Tuning a helical minibinder against a fungal profilin

A tryptophan just inside the target's N-terminus is the landmark of this site. It sits on a short helix, with a tyrosine nearby, a second tryptophan on a strand, and the polar end of the C-terminal helix alongside. The target is profilin, an actin-binding protein, from a Eurotiales fungus, and the binder is a 70-residue helical miniprotein.

Target sequence: MAWDGYINQNILKEGYIDKAILIDQTGQSVWGKSAGIDLTPAEMNKIAFAFNNATTAQQEGITVGGTKYFFNKIDELDNIPVLHCAKGKEGIIAAKCSQSILVSHYPETTPPGRAIDFIQNQATHLIKNNL

Starting binder: DESPPEVFERIMERAYRRVRSPEHRADIRPMMRPFRRSVEATDDPDKKAQIVAFHLQALLFAIEEMRREQ

All structures and binding effects here are computed, and none has been measured. The binder meets the target with its second helix (positions 27 to 41 below) and its third (47 onward). Each trial mutates the incumbent, meaning the best design so far, and is judged against it.

Trial 1 is F54->M + A62->V, both on the third helix. F54 nestles among the target's W3, Y6, L126, N129 and L131, while A62 touches its A2. The predicted interaction suffers badly. The variant has no reliable bound structure, so there are no new contacts to read. Trading a rigid ring for a flexible chain may loosen the fit, but valine could also contribute.

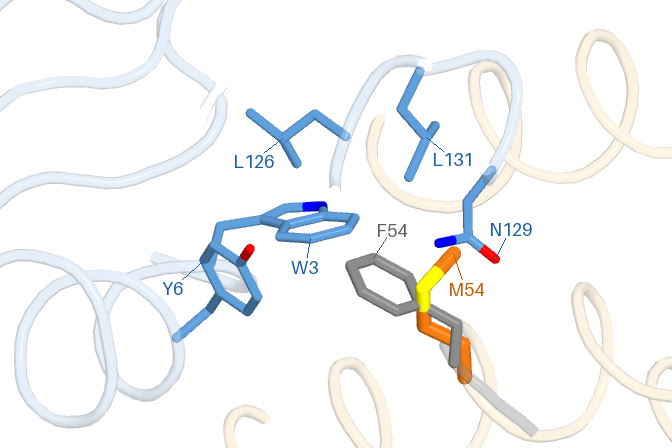
F54->M laid onto the earlier design's pose near target W3, Y6 and L131, with the old side chain gray, the new one orange and target residues blue. Each close-up shows one of several predicted models, with close polar atoms joined by dashes; the description keeps to bonds found in a majority of the models.

Trial 2 is K47->R + I51->L. K47 hydrogen-bonds to the backbone of the target's K128, and I51 rests against its N129. With these installed, the binder is predicted to be far inferior. No trustworthy pose emerges. Both swaps preserve the general chemistry, so shape may matter here, though neither can be blamed individually.

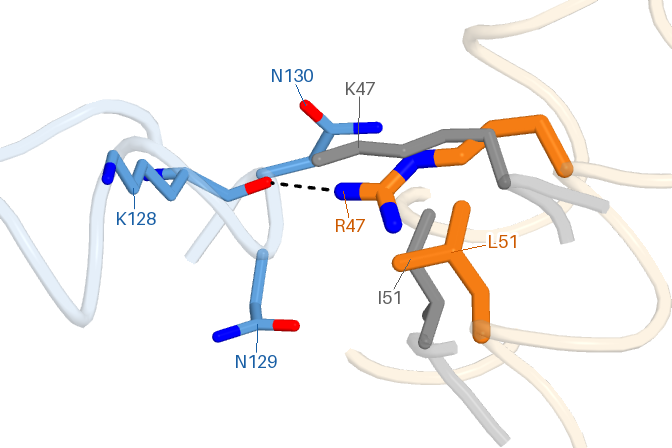
I51->L and K47->R beside target K128, N129 and N130.

Trial 3 is D27->L + R37->L + H55->T. The old residues touch the target's M1, Q99 and L131, respectively. In this variant, the modelled interaction is greatly weakened. Its placement is uncertain. Losing two charged side chains and shortening the one beside L131 could each be costly.

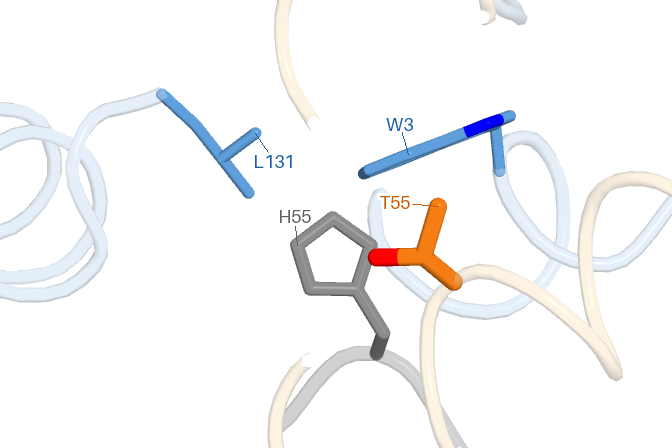
H55->T with target W3 and L131.

Trial 4 is K47->Y + F54->L, replacing the lysine bonded to the target's K128 backbone and the ring beside its W3 and Y6. The predicted association deteriorates sharply. The model cannot settle on a complex. Tyrosine lacks lysine's flexible, charged tip and leucine lacks the flat aromatic face, so either might be responsible.

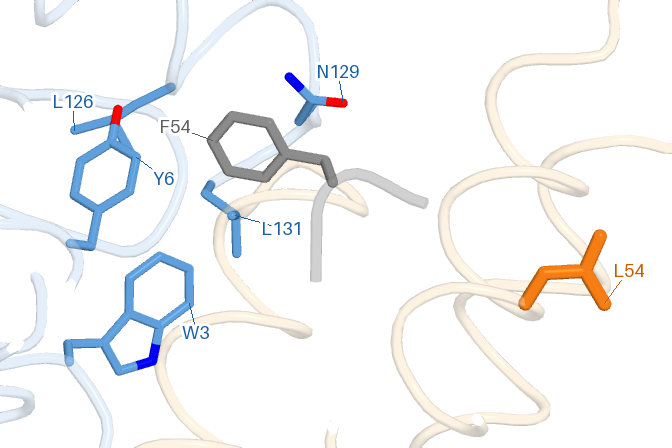
F54->L laid onto the earlier design's pose among target W3, Y6, L126, N129 and L131.

Trial 5 is D27->Q + A41->R + L59->M. D27 lies against the target's M1, A41 against N130, and L59 against A2 and W3. Given these mutations, the model expects much diminished binding. No dependable geometry comes out. Arginine may be too large for the alanine's spot, but the other changes cloud that reading.

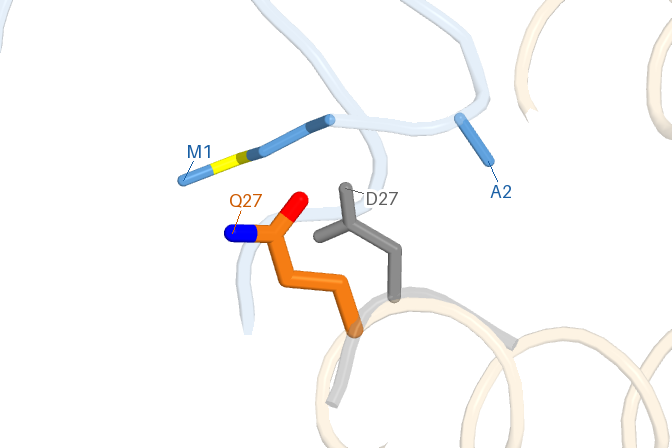
D27->Q next to target M1 and A2.

Trial 6 is F54->A alone, removing the ring that spans the target's W3, Y6 and C-terminal residues. The computed interaction suffers heavily. The binder no longer has a well-defined position. A methyl group probably leaves too much of this largely hydrophobic patch unfilled, and here the loss belongs to position 54.

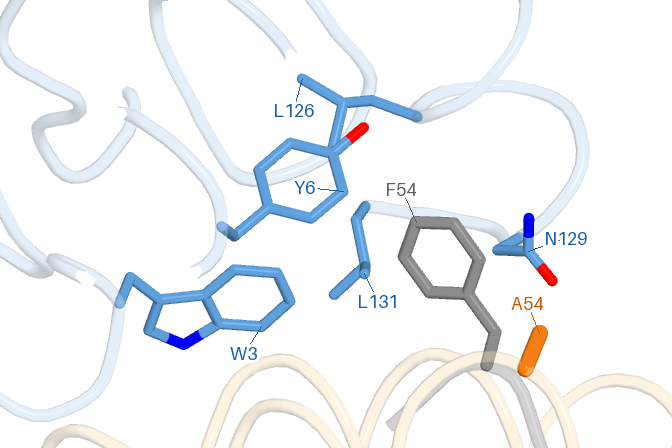
F54->A laid onto the earlier design's pose, facing target W3, Y6, L126, N129 and L131.

Trial 7 is M31->R + A58->R + L59->I. All three old residues touch the target's W3; M31 also reaches A2 and W31, A58 reaches Y6, and L59 reaches A2. With these installed, the binder is expected to be much poorer. There is no credible pose to inspect. Partly burying two positive charges on an aromatic surface is a plausible cause, though it is not isolated.

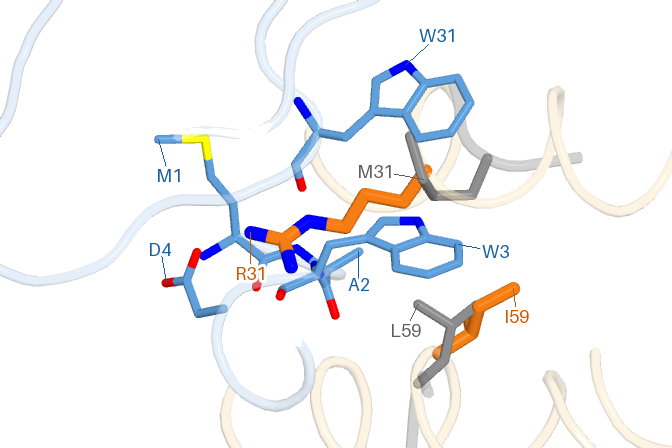
M31->R and L59->I laid onto the earlier design's pose near target A2, W3 and W31.

Trial 8 is D27->M alone, at a residue whose only target partner is M1. In this variant, the predicted interaction is severely weakened. The complex becomes uncertain, which so modest a contact does not explain. Aspartate may help the binder's own structure, or the starting pose may simply be easy to upset.

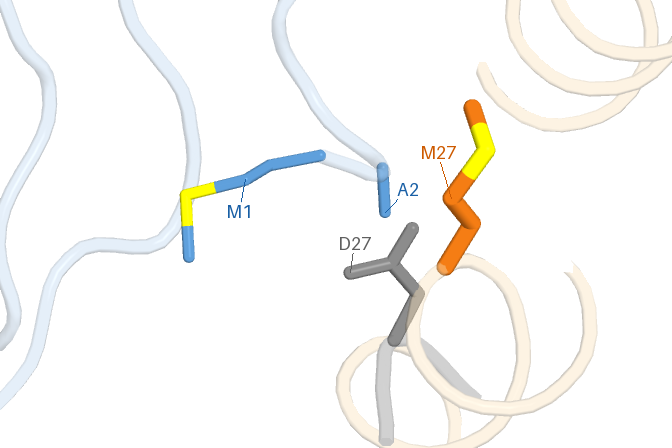
D27->M beside target M1 and A2.

Trial 9 is F54->M by itself, again at the ring between the target's W3, Y6 and L131. The modelled association deteriorates markedly. No convincing pose survives, so trial 1 did not need A62->V to lose. Hydrophobicity alone is apparently insufficient here, and methionine may be too floppy.

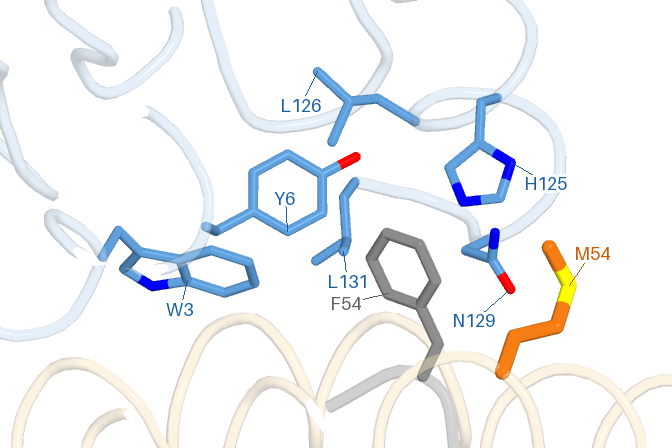
F54->M among target W3, Y6, H125, L126, N129 and L131.

Trial 10 is P30->Q, replacing a second-helix proline that has no consistent contact with the target. Given this mutation, the model expects improved binding, and the variant becomes the incumbent. Q30 touches the target's A2 and hydrogen-bonds to the backbone of its V30. Elsewhere, binder D27 gains the target's A2 and binder F61 gains G5 and Y6, while M31 loses W31, A58 loses Y6 and L59 loses A2. The new bond likely helps anchor the helix, and removing proline also restores a backbone NH, which may make that helix more regular.

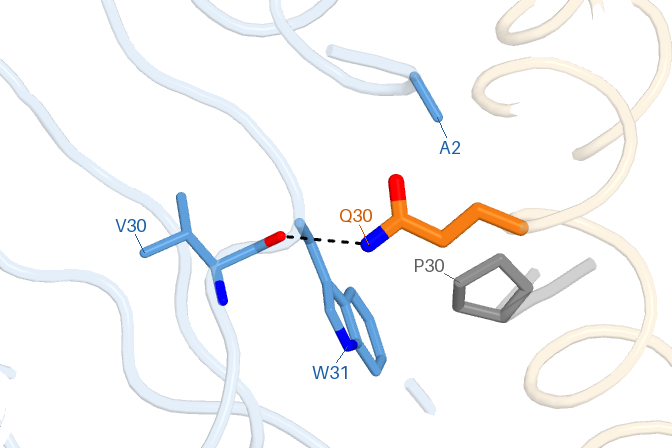
P30->Q with target A2, V30 and W31.

Trial 11 is P34->I + E65->D. P34 lies on the target's W31 and makes a backbone hydrogen bond to its Q99. E65, on the third helix, touches the target's D4 and G5 and hydrogen-bonds to N8. The predicted interaction benefits, so both mutations carry forward. I34 keeps the proline's contacts and adds W3, whereas D65 only grazes D4 and G5. Binder Q30 shifts from the target's A2 to W31, A62 meets A2, F61 leaves N10, and E69 no longer sits close to the like-charged D4. Bridging the tryptophans and easing acid-to-acid repulsion are both plausible gains, and this trial cannot separate them.

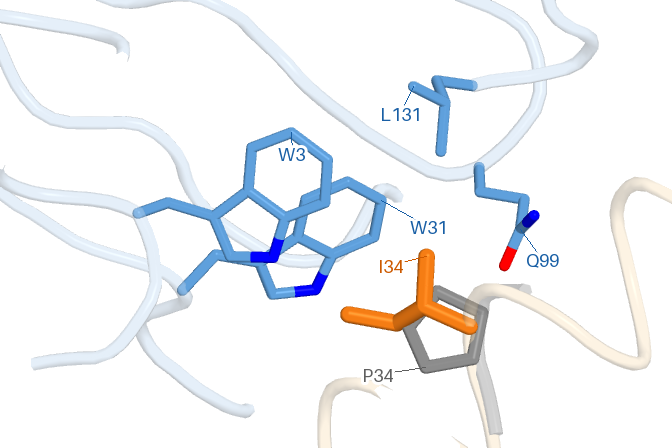
P34->I near target W3, W31, Q99 and L131.

Trial 12 is R37->F + K47->E. R37 leans on the target's Q99, and K47 by now only brushes its K128 and N130. With these installed, the binder is predicted to be inferior, and the incumbent stays. F37 still touches Q99, but E47 has no lasting partner, and binder Q50 loses its hydrogen bond to the target's K128 backbone. That lost bond may matter, as may an acid near the target's C-terminus or a ring in polar surroundings.

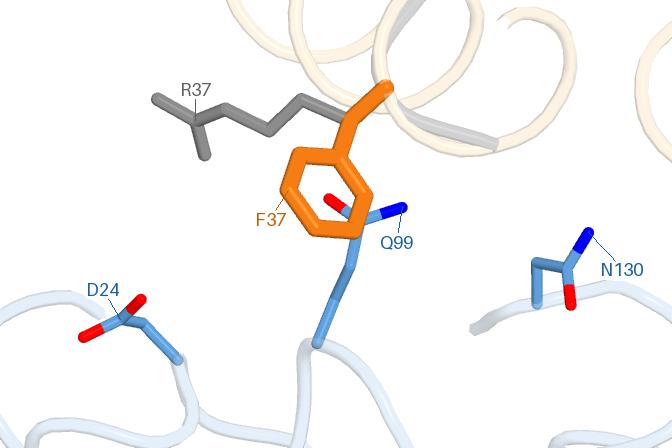
R37->F near target D24, Q99 and N130.

Trial 13 is A62->F, enlarging a residue that touches the target's A2. In this variant, the predicted interaction is roughly preserved, and the mutation is not kept. F62 retains A2 and also reaches M1. A chain terminus is often mobile, so covering it probably earns little.

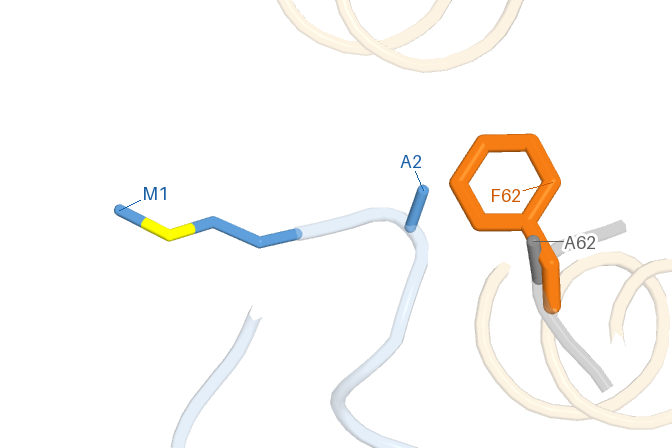
A62->F beside target M1 and A2.

Trial 14 is A58->L, at an alanine facing the target's W3. The modelled association seems to hold, and the incumbent is unchanged. L58 touches the same tryptophan, but binder H55 loses its own contact with it. The leucine may just be taking over its neighbor's share of the ring.

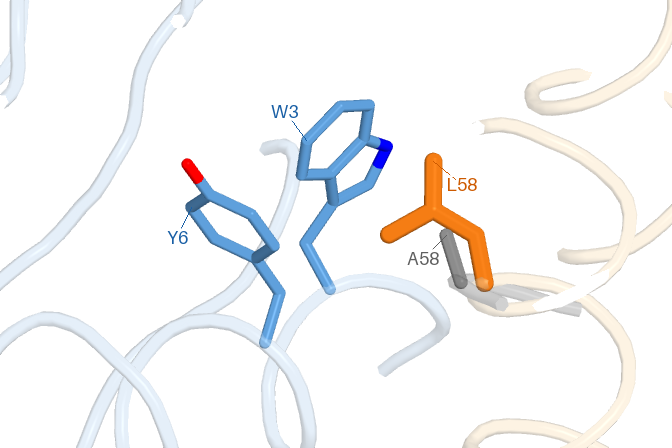
A58->L with target W3 and Y6.

Trial 15 is Q30->N + I34->V + F54->W. Q30 bonds to the target's V30 backbone and touches W31, I34 spans W3 and W31 with a backbone bond to Q99, and F54 contacts W3, Y6, N129 and L131. Given these mutations, the model expects greatly diminished binding. No pose is reliable. The shortened side chains may fall short of their partners, or the indole may be too bulky.

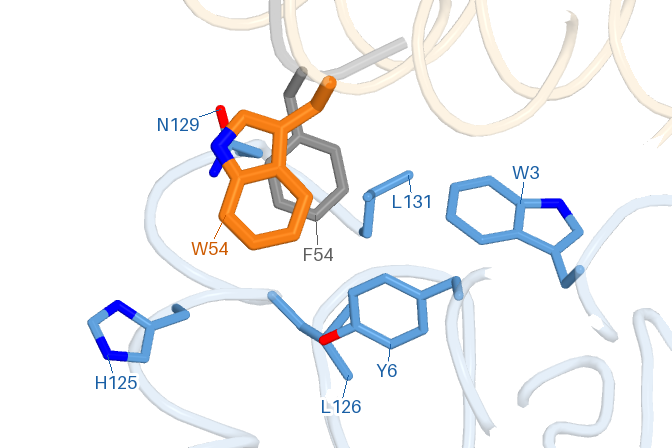
F54->W among target W3, Y6, H125, L126, N129 and L131.

Trial 16 is R37->N + F54->W + H55->R. R37 touches the target's Q99, H55 its W3, and F54 the patch around W3, Y6 and L131. The computed interaction suffers greatly. Again the binder cannot be placed with confidence. Sharing W54 with trial 15 makes crowding a suspect, but tryptophan is never tested alone.

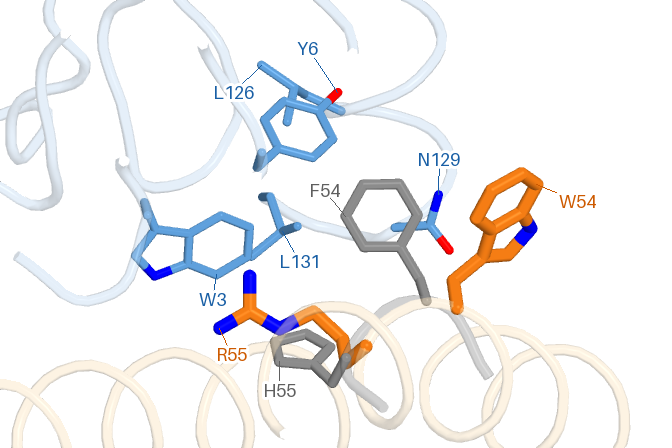
F54->W and H55->R laid onto the earlier design's pose near target W3, Y6, N129 and L131.

Trial 17 is S38->A + Q50->T + F54->I. S38 hydrogen-bonds to the target's Q99 and the backbone of N129 and N130, Q50 bonds to its N129 and the K128 backbone, and F54 touches W3, Y6, N129 and L131. With these installed, the binder is predicted to be superior, and it becomes the incumbent. A38 keeps only the contact and backbone bond with N130, T50 keeps the bond to N129, and I54 retains Y6, N129 and L131 but releases W3. Binder D27 also loses the target's A2. The thinner contacts do not explain the gain. Compact side chains may seat the helices better, with isoleucine's stiff branching supplying what methionine, leucine and alanine lack. However, those were tried on the starting design, and no mutation here is isolated.

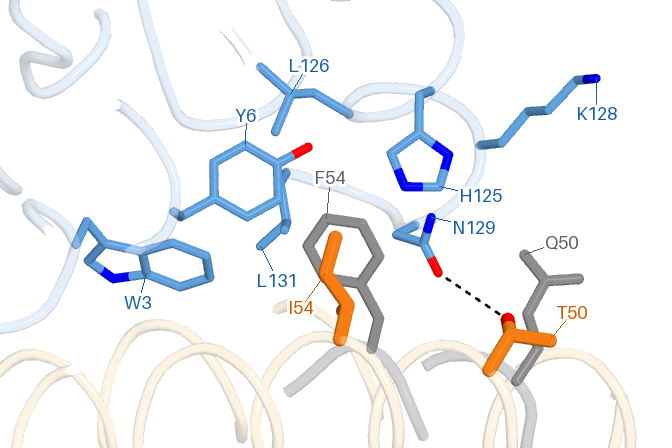
F54->I and Q50->T near target Y6, K128, N129 and L131.

The trial 17 design is the overall best, carrying P30->Q + P34->I + S38->A + Q50->T + F54->I + E65->D. It has a confidently modelled interface and is predicted to bind far better than the start.

Final binder: DESPPEVFERIMERAYRRVRSPEHRADIRQMMRIFRRAVEATDDPDKKATIVAIHLQALLFAIEDMRREQ

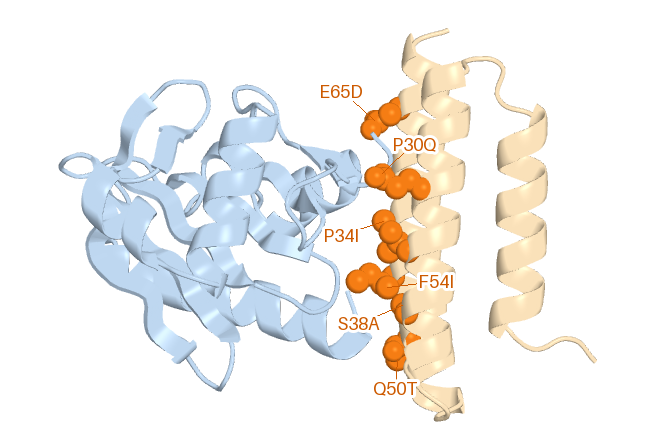
The whole final complex, with the target pale blue, the binder pale orange and side chains that differ from the start as orange spheres.

So what does this profilin want? Around its W3 and W31, the predictions favor glutamine at binder position 30, reaching the V30 backbone, and isoleucine at 34, bridging the rings, in place of prolines. H55 and A58 complete the cover of W3, while binder F61 lies along the target's G5, Y6 and Q9. Position 54 appears to need a firm, substantial hydrophobe against Y6 and L131: phenylalanine serves, as does isoleucine alongside A38 and T50. At the target's N129 and N130, the favored arrangement has small residues at 38 and 41, isoleucine at 51, and hydrogen bonds from K47 and T50.

The predictions argue against alanine or methionine at 54 and methionine in place of D27, each tested singly on the starting design. Tryptophan or leucine at 54, arginines aimed at the target's W3, and replacements for R37 or K47 are suspect, but only from combined mutations. Extra bulk at 58 or 62 is tolerated without any predicted gain in binding.